A minibinder against a fungal A/B barrel protein

A lone tryptophan sits in a loop of the stress-response A/B barrel domain-containing protein from Xylariales. Together with a glycine-rich stretch just before it and the target's last strand, it forms the site addressed by an 87-residue minibinder. All structures here are modeled, and their consequences for binding are estimates that no experiment has tested.

Target: MTLTRIFTFAIADEAAQDFAVSTFNGFKDTCKKNGASYIVATHAAKVKVLKDTSGGAAWTVYASITFQSEDDANYFAHEDPVNQEVKAKNKDMTASFCVIQGSFS

Starting binder: NNNSSSSVSKKEKKELKKFLKEAEKEAKELRKKGDKKALKKLAKRIEKEINRRAPSMGVKVEMGPKITAPQAISVINQVLALVQAQQ

Predicted starting complex, target first:
């Protein structure tokens, strides 16, 4: 049983959008746990919101990461050195974001 | 450990939906007032309550520190859709 974390970002700068998309699409290959890949799948793209009942959330980048377990998802979030470096290099960004976890069959 | 996930999830789903609908209403009111401090507190409460109530439904959220009212409302609606899709 897999689980997916969905990341949405309101990044206005086009180059920063491209960087985010490239970074997320690379995590499947770059993130390791005990020397081995553990991410099942990644997807990322720049998006246009077609219907916005929220009144201006302005999401511009969508990404998803699929894991085999919540332990792996928590490792990605809190321990994975690749992800920690990405977070550290981007902590000064003003992007608004959210992460939503769900299960998809 | 015998759960009828449908039965338990149905009660928890209903209660979470009620909370989220009330939270959406509050977010819209705070947006009208421009009360960014209260909105930030509401976003933290939404995150906490989803993460307390929804793990049995496989749902968790995290919102960044710069979340806006429309973004918080978007998160509420996404969670409602995920919760609604689970039967």
């Amino acid at each position: 049983m897999t689980l997916t974390r969905i990341f949405t970002f309101a990044i206005a700068d086009e180059a920063a959008q491209d960087f985010a998309v490239s970074t997320f699409n690379g995590f499947k290959d770059t993130c390791k746990k005990n020397g081995a890949s553990y991410i099942v799948a990644t997807h990322a793209a720049k998006v246009k919101v077609l219907k916005d009942t929220s009144g201006g959330a302005a999401w511009t980048v969508y990404a998803s990461i699929t894991f085999q377990s919540e332990d792996d998802a928590n490792y990605f979030a809190h321990e994975d050195p690749v992800n920690q470096e990405v977070k550290a290099k981007n902590k000064d960004m003003t992007a608004s974001f959210c992460v939503i976890q769900g299960s998809f069959s | 450990n015998n759960n009828s996930s449908s039965s338990v999830s149905k009660k928890e789903k209903k209660e979470l939906k009620k909370f989220l609908k009330e939270a959406e209403k509050e977010a819209k009111e705070l947006r009208k007032k421009g009360d960014k401090k209260a909105l930030k507190k509401l976003a933290k409460r939404i995150e906490k309550e989803i993460n307390r109530r929804a793990p049995s439904m496989g749902v968790k959220v995290e919102m960044g520190p710069k979340i806006t009212a429309p973004q918080a409302i978007s998160v509420i609606n996404q969670v409602l859709a995920l919760v609604q899709a689970q039967q």

In the starting design, binder K60, E62 and G64 pair backbone to backbone with target Q101, V99 and F97. The binder's third helix lies alongside, setting P70 against the target's glycine-rich loop, Q71 and S74 against its tryptophan, W59, and later turns against target C98, I100 and F104.

In round 1, a first look at K60N/E62W suggests no change in predicted binding. On the binder strand, N60 gives up the salt bridge to target E70, while W62 spreads over target R5, V99 and Q101. Backbone pairing survives at both positions, which may explain the tolerance. The starting design remains the current lead.

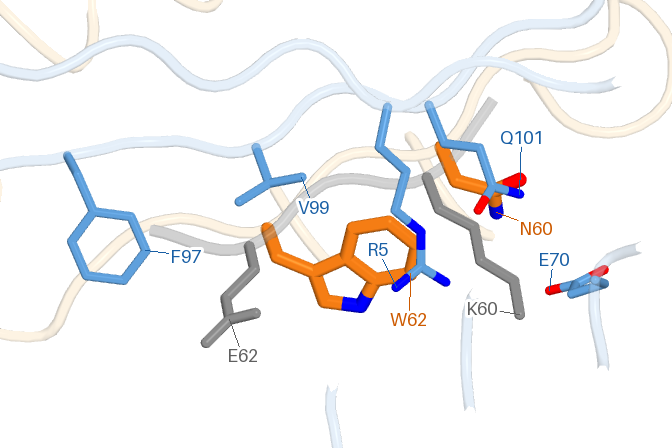
K60N/E62W near target R5, E70, V99 and Q101, with old side chains gray, new ones orange and target residues blue. Each close-up shows one of several predicted models, with close polar atoms joined by dashes; only those that persist from model to model count as bonds in the text.

Introduced in round 2, V61W/K66N gives a predicted affinity that is severely compromised. Strand residue V61 had rested on target I100, and loop residue K66 had met target T94 and S96. The variant cannot be placed reliably, perhaps because tryptophan crowds the paired strands.

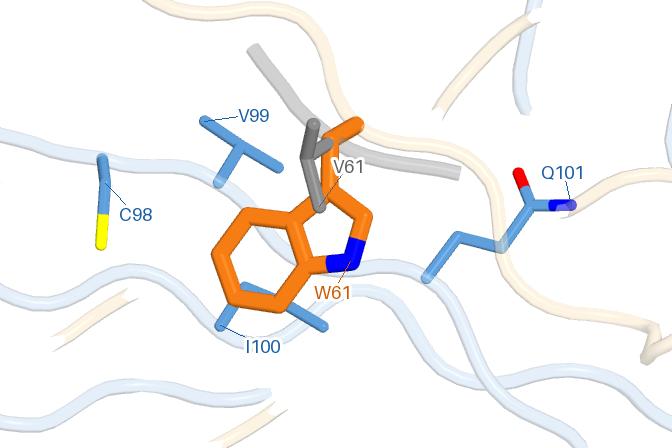
V61W laid onto the earlier pose, beside target C98 to Q101.

With R31F/K66Q in round 3, the binder is expected to bind about as tightly. In the first helix, F31 loses arginine's hydrogen bonds to the backbone of target S54 and G55, while Q66 keeps lysine's contacts. The lost bonds may be dispensable, or offset by a new one from binder Q86 to target S103.

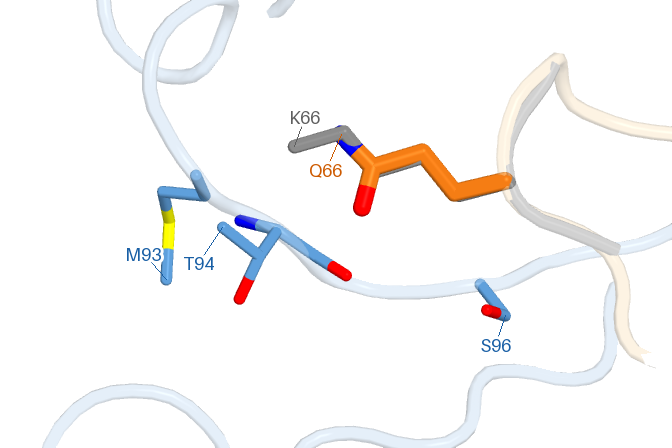
K66Q beside target M93, T94 and S96.

Following G64Y/Q71L in round 4, the binder is predicted to bind far more weakly, and its placement becomes uncertain. Leucine cannot reproduce the hydrogen bonds from Q71 to target A57 and S96, and tyrosine adds bulk where G64 meets the backbone of target F97. Either could be responsible.

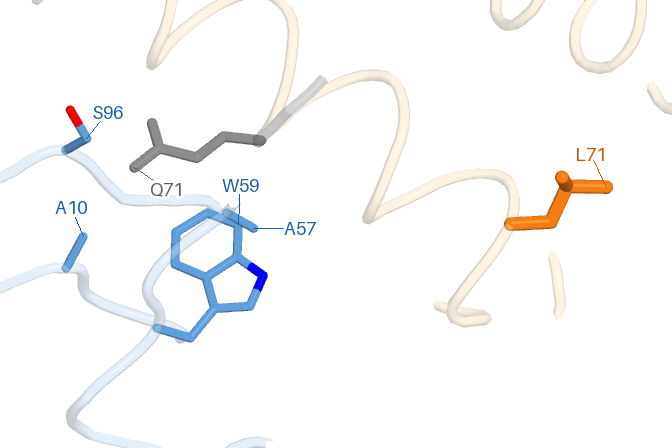
Q71L laid onto the earlier pose, among target A57, W59 and S96.

When P65R/Q71N enters the binder in round 5, computed affinity falls steeply, and no dependable complex emerges. Loop residue P65 only grazes target F97 but may set the loop's shape. Asparagine keeps glutamine's amide, yet may be too short to bridge target A57 and S96.

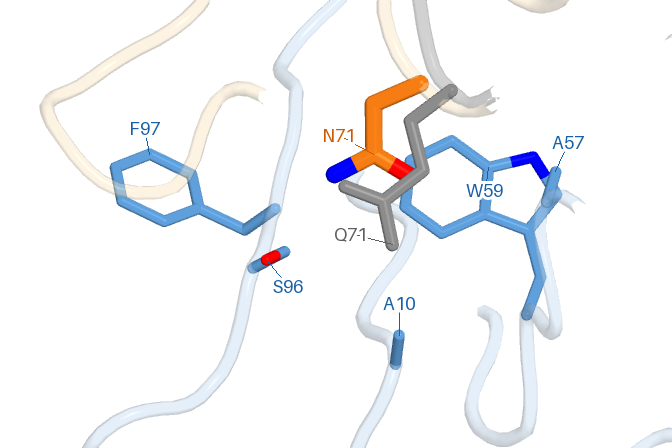
Q71N laid onto the earlier pose, among target A57, W59 and S96.

Round 6 brings I67P/I73M; the modeled binder now binds much less readily and has no clear placement. Loop residue I67 had lightly brushed target W59, S96 and F97, and helix residue I73 had leaned on target S54. Proline may distort the approach to the third helix, though methionine's part is unresolved.

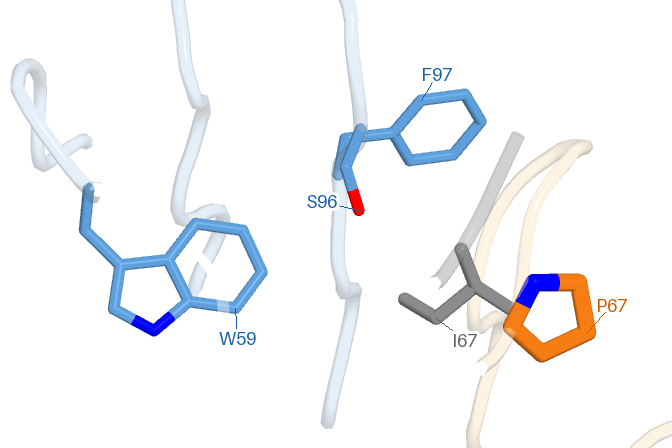
I67P near target W59, S96 and F97.

In round 7, R31K/A38E appears to help predicted binding. K31 still hydrogen-bonds to the backbone of target S54 and G55 but no longer rests against G55. E38, in the second helix, makes no lasting target contact, and binder K66 loses its backbone bond to target S96. These contacts do not explain the gain. Both substitutions pass into the current lead.

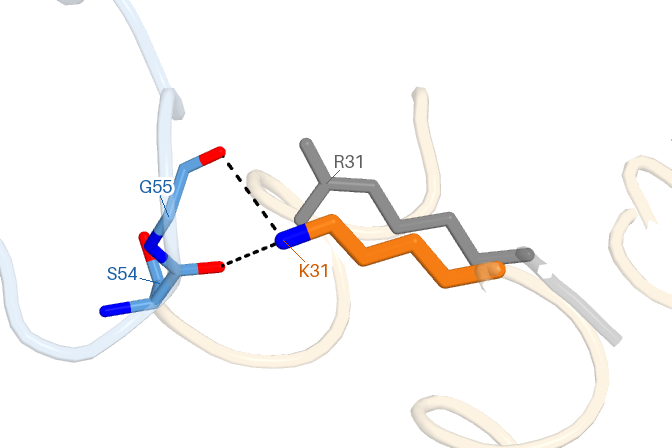
R31K beside target S54 and G55.

Introduced in round 8, K60E/P70A leaves predicted affinity badly compromised, with no trustworthy arrangement of the partners. Glutamate puts a negative charge where K60 had paired with target E70, inviting repulsion. Alanine removes the ring that fits against target S54 through A57, so both changes are plausible liabilities.

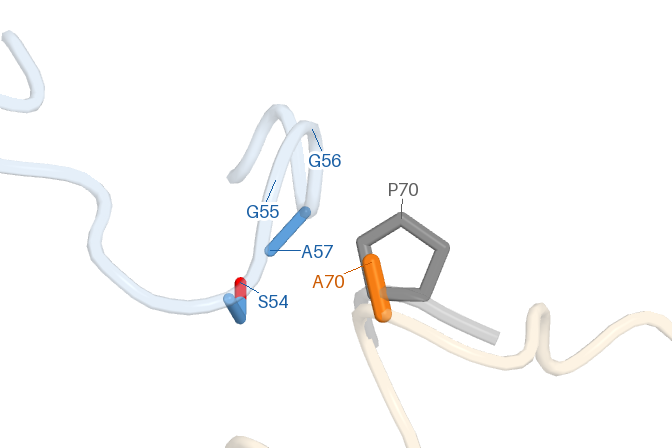
P70A beside target S54, G55, G56 and A57.

With P70V/L82F in round 9, the binder is expected to bind less tightly. V70 retains proline's contacts, and F82, farther along the helix, touches target G102 as well as F104. Binder K31 loses its bond to target G55, but the contacts otherwise explain little. Proline may simply suit the start of a helix better than valine.

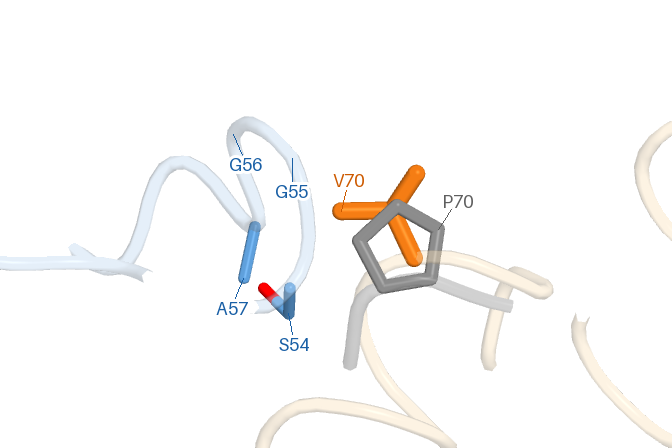
P70V beside target S54, G55, G56 and A57.

Following K31G/Q71E in round 10, the modeled binder binds more weakly. G31 lets go of the target loop and may also loosen its own helix. E71 keeps its contacts with target W59 and S96 but loses the hydrogen bond to the A57 backbone, presumably because a carboxylate cannot donate one.

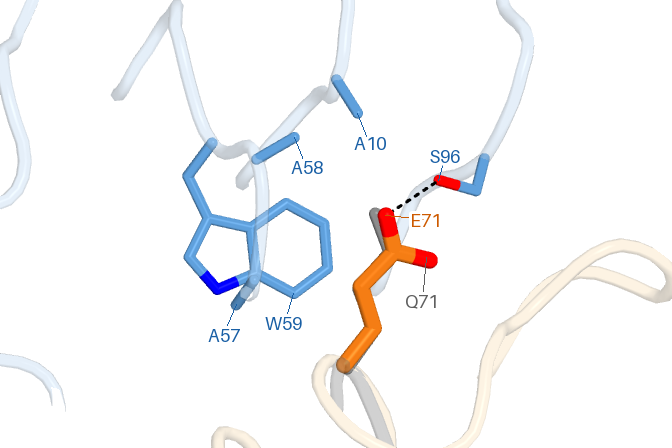
Q71E among target A57, W59 and S96.

When P70M/S74L goes into the binder in round 11, predicted affinity drops sharply, leaving the binding geometry undefined. Leucine lacks the hydroxyl through which S74 bonds to target W59, and methionine replaces the compact ring beside target G55 and G56. Both may be too large for this close approach.

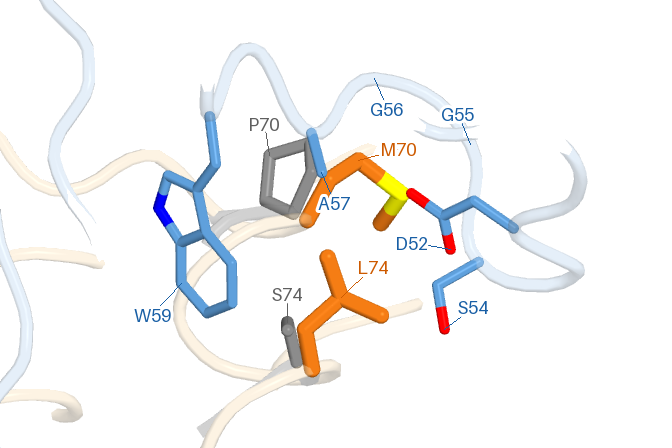
P70M/S74L near target S54 to A57 and W59.

Round 12 brings Q71I/I73Y; the binder is now expected to bind far less readily, and no credible placement results. Isoleucine cannot hydrogen-bond to target A57 or S96, while tyrosine puts a large ring beside target S54. Lost polar contacts and crowding are both possible causes.

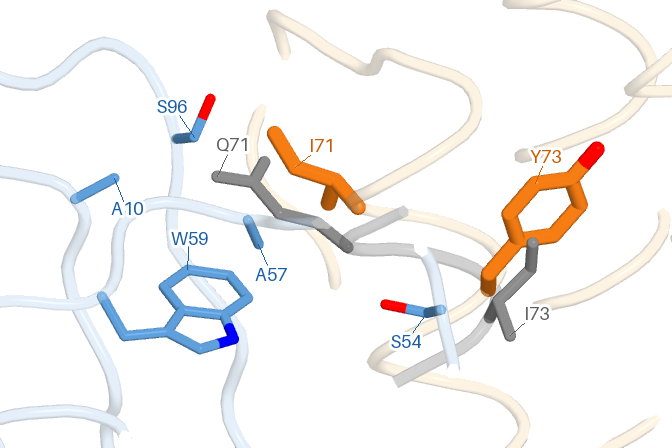
Q71I/I73Y near target S54, A57, W59 and S96.

In round 13, K66N/Q78R seems neutral for predicted binding. Position 66 shifts its contact from target T94 to S96. In the third helix, R78 stays on target I100 and adds a hydrogen bond to target T8, while binder K31 loses one to target S54. Neither substitution is kept, but the tolerance of K66N points toward V61W as the trouble in round 2.

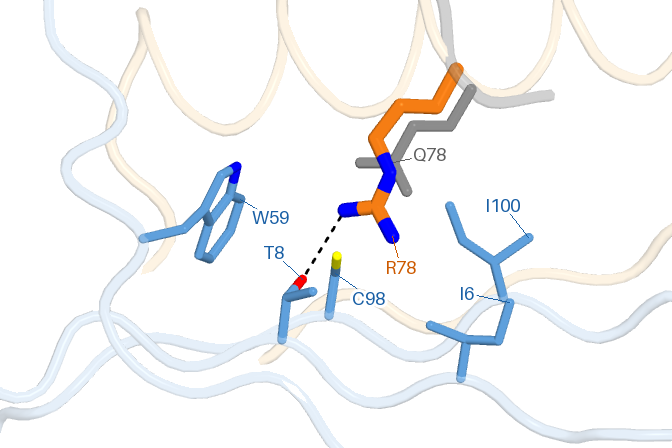
Q78R near target T8, W59 and I100.

Introduced in round 14, G58K/Q86S gives a predicted affinity that is greatly improved. Both positions had only skimmed the target. Now K58, in the loop before the strand, forms a salt bridge with target E70, and S86, at the end of the third helix, lies against target F104. Binder M57 gains backbone pairing with target S103, binder K31 moves its hydrogen bonding to target T53, and binder V61 leaves target I100. The new charge pair and longer backbone pairing plausibly drive the gain, though neither substitution is tested alone. Both join the current lead.

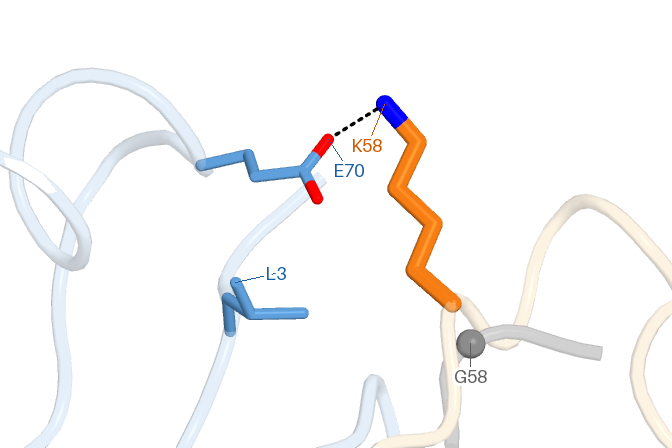
G58K beside target L3 and E70.

With K58R/Q78V in round 15, the binder is expected to bind far less tightly. R58 keeps the positive charge but leaves target E70 for M1, L3, Q101 and S103. V78 still touches target I100. Binder E62 loses the salt bridge to target R5 that it makes in the current lead, and binder K60 comes near that same arginine. The new contacts apparently cannot repay the poorer charge pairing.

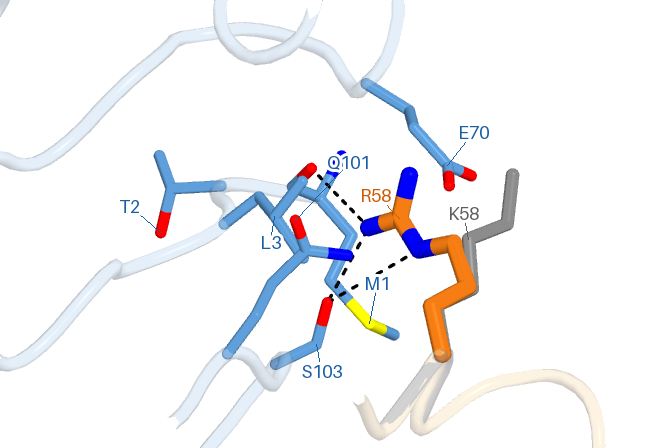
K58R among target M1, L3, E70, Q101 and S103.

Following Q71E/S86T in round 16, the binder is predicted to bind about as strongly as before. E71 again loses the bond to target A57, while T86 adds one to the backbone of target F104. Either these changes cancel, or glutamate costs little and K31G caused the decline in round 10. The current lead is unchanged.

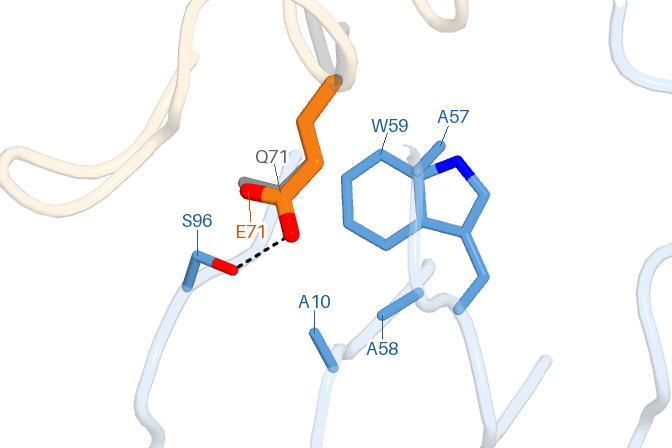
Q71E beside target A57, W59 and S96.

When S74G/V79I is put into the binder in round 17, computed affinity falls a long way. G74 loses both the hydrogen bond and the packing against target W59, whereas I79, on the same helix, stays on target I100. Binder V59 also parts from target F104, and binder E62 from target R5. Losing serine's hold, with a more flexible helix, may unsettle the wider interface.

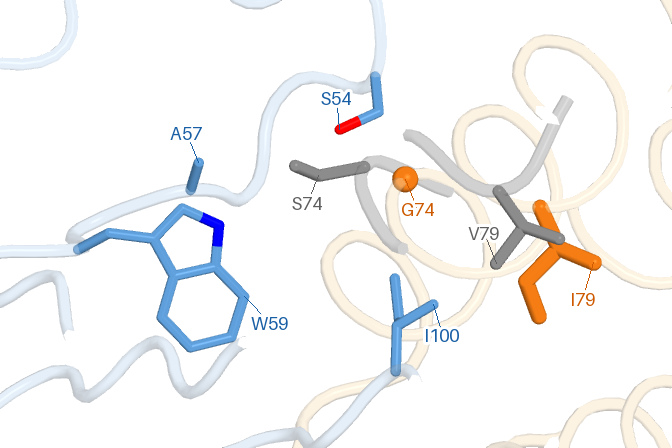
S74G/V79I near target S54, W59 and I100.

Round 18 brings G64F/I73S; the modeled binder now binds much less readily and cannot be positioned with confidence. Serine offers target S54 less surface than isoleucine does, and phenylalanine may obstruct the backbone pairing with target F97, as tyrosine may have in round 4.

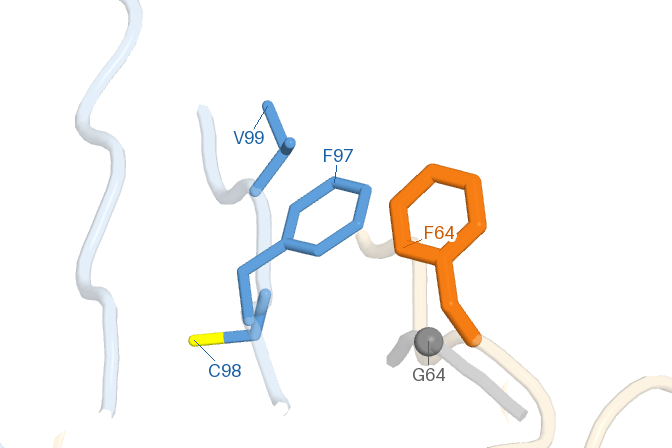
G64F beside target F97, C98 and V99.

The best design is that of round 14, which carries R31K/A38E/G58K/Q86S. Its interface is confidently modeled, and it is predicted to bind far better than the start.

Final binder: NNNSSSSVSKKEKKELKKFLKEAEKEAKELKKKGDKKELKKLAKRIEKEINRRAPSMKVKVEMGPKITAPQAISVINQVLALVQASQ

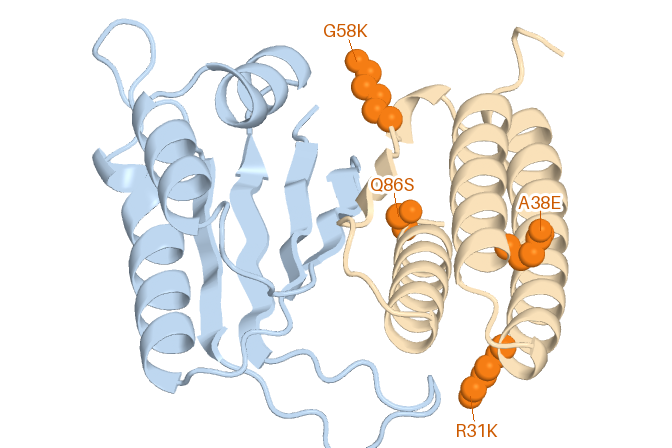
The final complex, with the target pale blue, the binder pale orange and side chains that differ from the start as orange spheres.

For this target, the predictions favor a binder that pairs its backbone at positions 57, 60, 62 and 64 with target S103, Q101, V99 and F97. They favor complementary charges beside that pairing, with lysine at 58 facing target E70 and glutamate at 62 facing target R5. On the binder helix they favor proline at 70 against the glycine-rich loop, glutamine or perhaps glutamate at 71, and serine at 74 against target W59. Farther along, aliphatic side chains at 75, 79 and 82 cover target C98, I100 and F104, followed by serine or threonine at 86. Binder position 66 accepts several polar residues.

Since every substitution comes with a partner, the cautions are inferences. The predictions disfavor aromatic bulk at binder positions 61 and 64, arginine at 58, an acid at 60, and adding or removing proline in the loop before the third helix. They also count against a shorter or nonpolar side chain at 71, and against each replacement tried for P70, I73 and S74.